# Shaping a minibinder for an archaeal CopG domain protein

A lone tryptophan sits among the aliphatic, polar and charged side chains of a largely helical site on our target, a ribbon-helix-helix CopG domain-containing protein from a Thermoprotei archaeon.

Target sequence: MRGPMSGGRSGWLRVNLPAPITQTIDRLKKERGEPRWRVIARALLTYAAIQDDLDRRLYYVNKLLTGWTYVKVYISLRGQKRVTDEEVNHQIKRFKKTLMQIQDRLHIRTIHLIPLLDSLAKGANGRKIAEINDEIREIIKALLVAEVGGES

The starting 72-residue binder: DEYFRVRIDISNSRKKDEKEIRKLAESLLKKTGGEYEIRVFRDAFGDFILFIQYKSKDKRPFVLAAIKLFLN

Every structure and outcome here is a computed prediction, untested by experiment. Each candidate mutates the incumbent, the best binder so far, and is compared with it.

## 1. R60I

In binder helix 2, Arg60 hydrogen-bonds to target Gln51, forms a salt bridge with Asp55 and rests against Leu58. As far as predicted binding goes, R60I is detrimental. No reliable pose emerges, probably because isoleucine cannot replace either polar interaction.

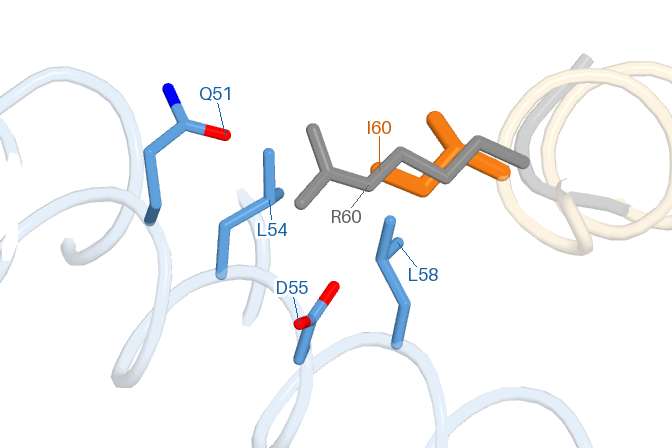
R60I near target Gln51, Leu54, Asp55 and Leu58, with the old side chain gray, the new one orange and target residues blue. These views use one predicted model apiece and draw its polar contacts as dashes; the text goes by what most predictions agree on, which may be fewer bonds.

## 2. S13K + R14S

In a binder loop, Ser13 hydrogen-bonds to target Arg137, while Arg14 lies against it despite their like charges. The predicted verdict on this pair is unfavorable, and the pose becomes uncertain. Lysine may merely relocate the repulsion while sacrificing serine's hydrogen bond.

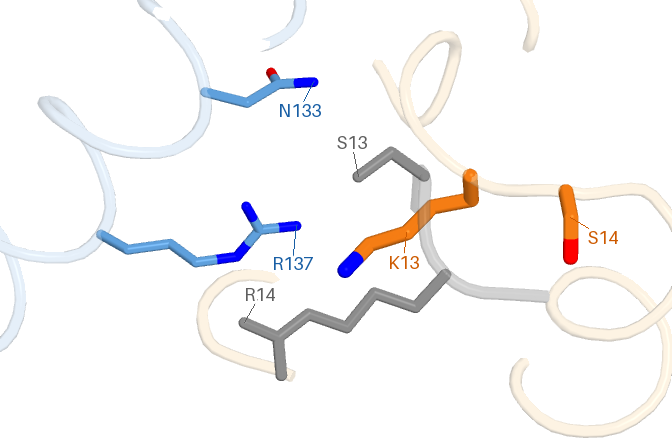
S13K + R14S overlaid on the earlier pose, near target Asn133 and Arg137.

## 3. S11V + R60N

Ser11, on binder strand 1, touches and hydrogen-bonds to target Lys72; binder Arg60 engages Gln51, Asp55 and Leu58. This variant is predicted to bind worse, and it has no dependable pose. Valine lacks the hydroxyl and asparagine lacks arginine's charge and reach, so either loss could matter.

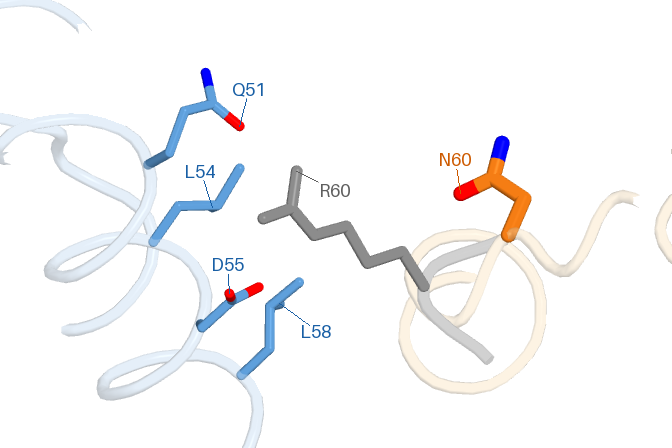
R60N overlaid on the earlier pose, near target Gln51, Leu54, Asp55 and Leu58.

## 4. V63H + A66R

In binder helix 2, Val63 meets target Leu58 and Ala66 grazes Leu65. The pair is predicted to destabilize the complex. The model cannot place the binder confidently, perhaps because larger, more polar side chains fit poorly against these leucines.

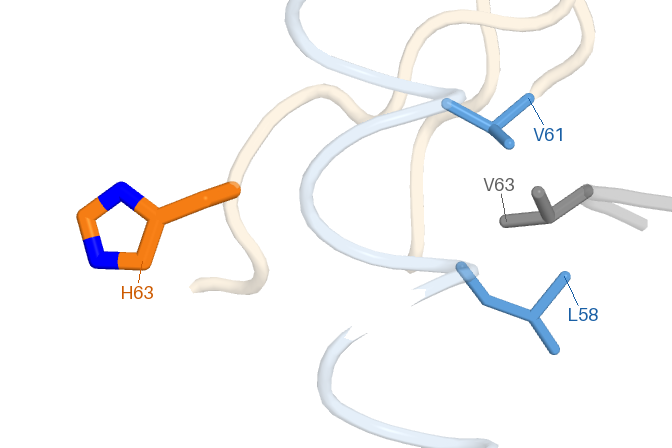
V63H overlaid on the earlier pose, near target Leu58 and Val61.

## 5. D9A + V40I

Asp9, on binder strand 1, lies against target Thr69 and Tyr70, with a backbone hydrogen bond to Thr69. Val40, on strand 2, has no lasting target contact. Should the binder carry both mutations, its affinity is expected to rise, and this candidate becomes the incumbent.

Ala9 keeps the backbone bond and touches target Lys72. Binder Arg5 and Arg7 gain backbone hydrogen bonds to target Asn62 and Thr66, and binder Val6 meets Leu65. Binder Asp47 loses its packing against Lys72 and its bond to Asn133. Removing the carboxylate may let the strand settle closer, though Ile40, still without target contact, could help through the fold.

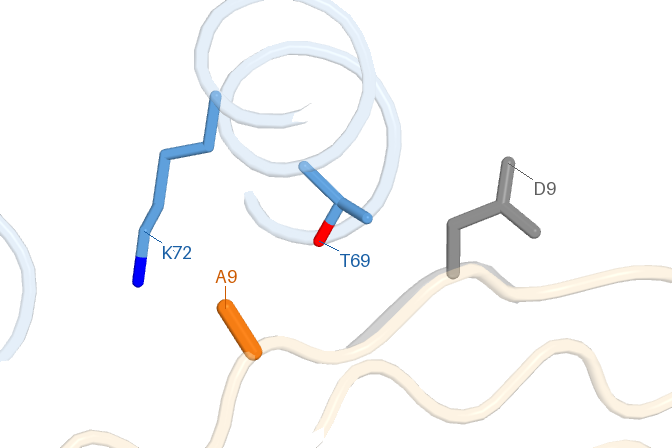
D9A near target Thr69 and Lys72, with the old binder overlaid on the new pose.

## 6. I49L + F70L

Ile49, on binder strand 3, contacts target Thr69 and Val73. Phe70, in helix 2, nestles among target Leu65, Asn133, Ile136, Arg137 and Ile140. The variant loses much of its predicted affinity and has no trustworthy pose. Leucine may underfill the ring's space, although the reshaped side chain at 49 could also be responsible.

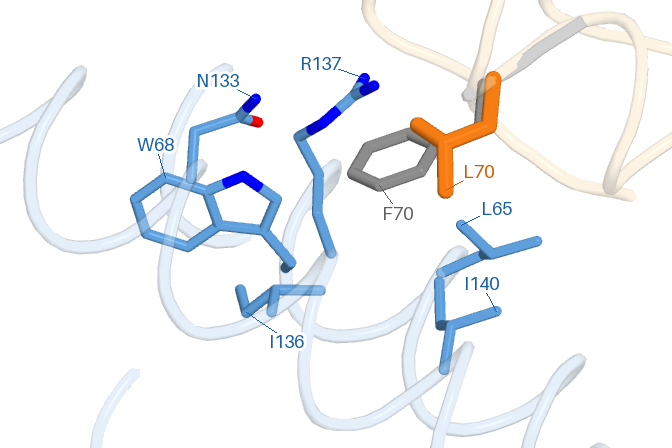
F70L overlaid on the earlier pose, near target Leu65, Trp68, Asn133, Ile136, Arg137 and Ile140.

## 7. L71F

Leu71, in binder helix 2, rests on target Arg137 and makes a backbone hydrogen bond to it. For predicted binding, L71F is highly beneficial, and it is carried forward.

Phe71 spans target Arg137, Ile140 and Lys141. The broad ring plausibly covers more of the isoleucine and the hydrocarbon stems of the basic residues. Strand 1 also rearranges: binder Arg7 now bonds through backbone to target Asn62, and binder Ile8 meets Asn62 and Leu65, replacing the contacts that positions 5 to 7 had gained.

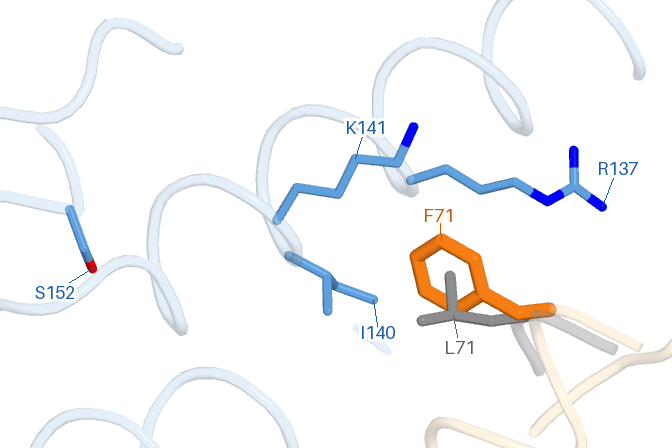
L71F near target Arg137, Ile140, Lys141 and Ser152.

## 8. R7E + F70K

Binder Arg7 has its backbone hydrogen bond to target Asn62, and binder Phe70 touches Leu65, Trp68, Ile136, Arg137 and Ile140. The computed verdict is strongly unfavorable, with no convincing pose. A lysine in a hydrophobic pocket beside a target arginine is a likely cause, but the charge reversal at 7 may contribute.

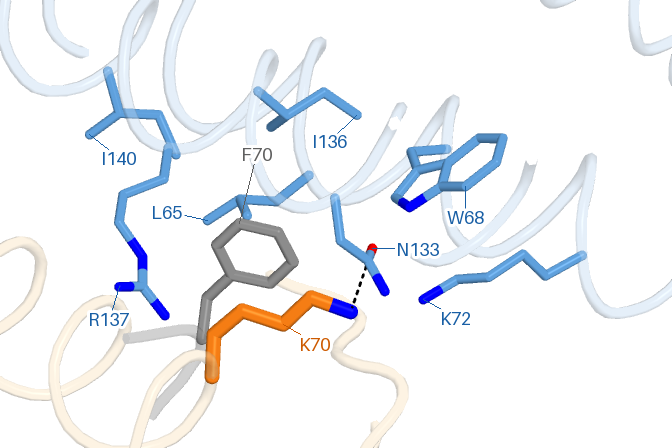
F70K near target Leu65, Trp68, Lys72, Asn133, Ile136, Arg137 and Ile140.

## 9. V63I + L64Y

In helix 2, binder Val63 contacts target Leu58 and Val61, while binder Leu64 only brushes Leu58. This variant is predicted to bind better, and it becomes the incumbent.

Ile63 extends its contact to target Asn62, and Tyr64 settles against Leu58, although binder Ser13 loses its bond to Arg137. Fuller coverage of this hydrophobic patch may explain the gain, which cannot be assigned to either mutation alone.

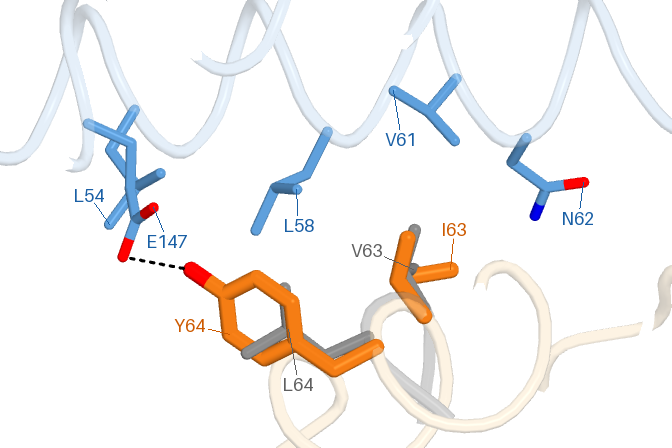
V63I + L64Y near target Leu54, Leu58, Val61, Asn62 and Glu147.

## 10. A44S

Binder loop residue Ala44 touches target Ser76 and forms a backbone hydrogen bond with it. A44S leaves the modelled complex about as stable as before, and the incumbent stays. Serine adds a hydrogen bond to Ser76, which may only repay the cost of displacing water.

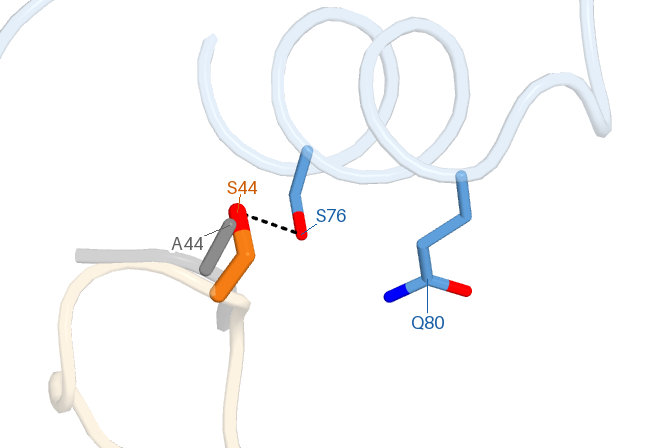
A44S near target Ser76 and Gln80.

## 11. R14G + F45L

Binder Arg14 sits near the like-charged target Arg137, while Phe45, in another binder loop, covers Ile75, Ala124, Asn125 and Ile129. With these mutations, affinity is expected to fall sharply.

Gly14 makes no lasting contact, Leu45 only skims target Ile129, and binder Ala44 stops packing against Ser76. Losing the ring's coverage is the likelier cause, though glycine may also loosen its loop.

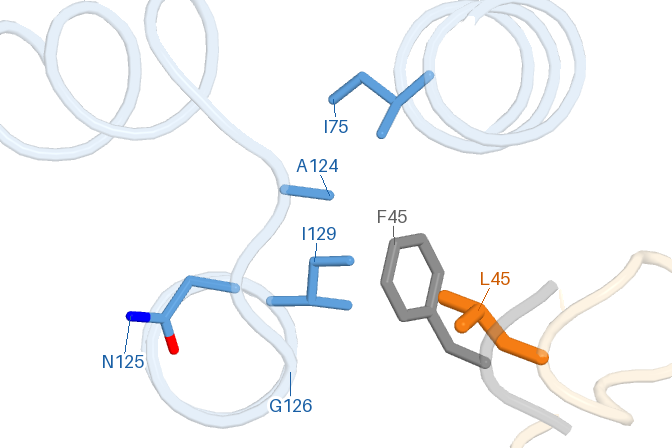
F45L near target Ile75, Ala124, Asn125, Gly126 and Ile129.

## 12. R7S + Q53D

Binder Arg7 bonds through backbone to target Asn62; Gln53, on strand 3, has no persistent target contact. The variant roughly keeps its predicted affinity and is not adopted.

Ser7 now touches target Thr69 and bonds to it through backbone, while Asp53 makes no steady contact. Binder Ala9 and Asp43 gain contacts with target Lys72, but Ile8 leaves Asn62 and Leu65, and Ala9 loses its bond to Thr66. These exchanges seem to cancel.

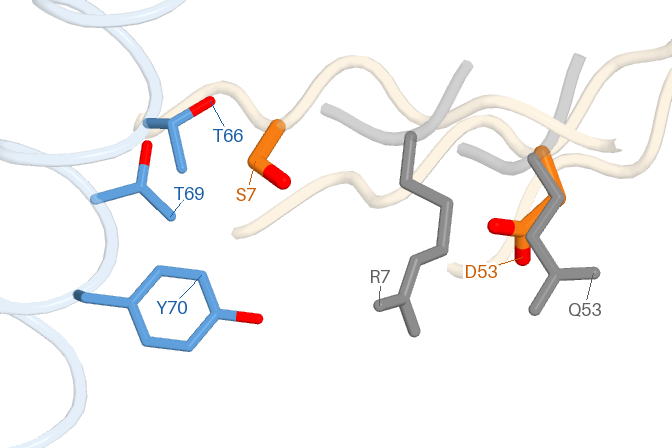
R7S + Q53D near target Thr66, Thr69 and Tyr70, with the old binder overlaid on the new pose.

## 13. F4K + R7S

On binder strand 1, Phe4 has no stable target contact and Arg7 has its backbone bond to target Asn62. For predicted binding, the pair is neutral, so the incumbent remains. Lys4 stays off the interface and Ser7 keeps the bond, suggesting that neither original side chain contributes much.

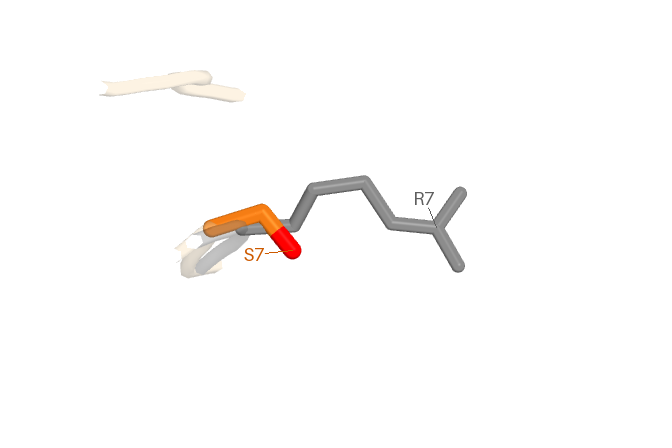
R7S, with no target residue close enough to draw.

## 14. R7S

Here binder Arg7, with its backbone bond to target Asn62, changes alone. The computed verdict is neutral, and Arg7 is retained. The bond survives, as a backbone interaction can, although binder Phe70 loses touch with target Trp68. Arginine's charge appears dispensable here, which points toward F70K in candidate 8 without clearing glutamate.

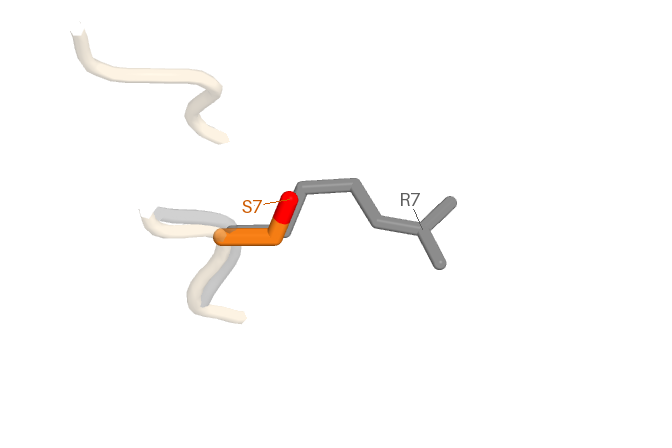
R7S alone, with no target residue near enough to show.

## 15. I63W + Y64I

Binder Ile63 contacts target Leu58, Val61 and Asn62, and binder Tyr64 leans on Leu58. This variant is predicted to bind far worse.

Trp63 keeps Leu58 and Asn62 but misses Val61, and Ile64 disengages. Binder Ile8 and Ala9 lose target Leu65 and Thr66, respectively. Regained hydrogen bonds from binder Ser13 to Arg137 and Asp47 to Asn133 do not compensate. Tryptophan may be too bulky, isoleucine too short, or both.

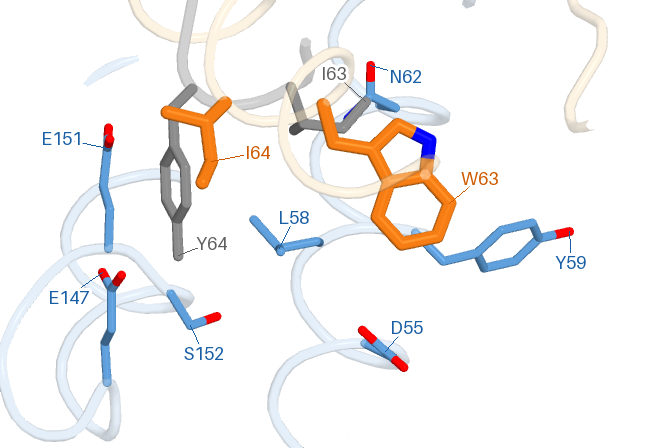
I63W + Y64I near target Asp55, Leu58, Tyr59, Asn62, Glu147, Glu151 and Ser152.

## 16. D47A + Y64K

Asp47, on binder strand 3, forms a salt bridge with target Lys72, and binder Tyr64 contacts Leu58. The pair is predicted to destabilize the complex. Neither replacement holds a target contact, and binder Phe45 slips off Ala124. The lost charge pair and the lost ring are both plausible causes.

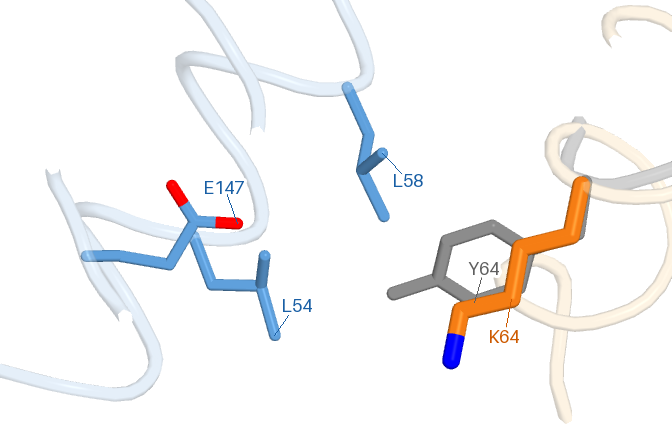
Y64K near target Leu54, Leu58 and Glu147.

## What this target wants

The best design is candidate 9, carrying D9A + V40I + V63I + L64Y + L71F. It has a confidently modelled interface and is predicted to bind far better than the starting binder.

Final sequence: DEYFRVRIAISNSRKKDEKEIRKLAESLLKKTGGEYEIRIFRDAFGDFILFIQYKSKDKRPFIYAAIKLFFN

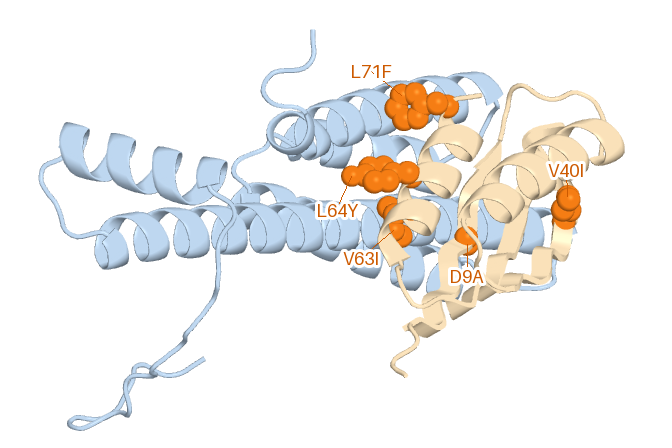
The final complex, with the target pale blue, the binder pale orange and side chains that differ from the start as orange spheres.

The predictions favor a hydrophobic face on binder helix 2. Phenylalanine at 71, over target Arg137, Ile140 and Lys141, is the clearest single gain. Binder Phe70 fills the pocket by target Leu65, Trp68 and Ile136, while Ile63, Tyr64 and Ile67 cover the surface around target Leu58, Val61 and Leu144. Outside the helix, binder Phe45 covers target Ile75 and Ile129.

They also favor complementary charges, with binder Arg60 facing target Asp55 and binder Asp47 facing Lys72. Strand 1 works largely through backbone hydrogen bonds, with a small residue at 9 and a serine at 11 that bonds to Lys72. Binder positions 7 and 44 tolerate serine, and 4 and 53 appear permissive.

The predictions argue against replacing Arg60 with a short, uncharged residue. Evidence from paired mutations also discourages shrinking Phe45 or Phe70, placing lysine at 13, 64 or 70, removing the charge at 47, and putting histidine or tryptophan at 63.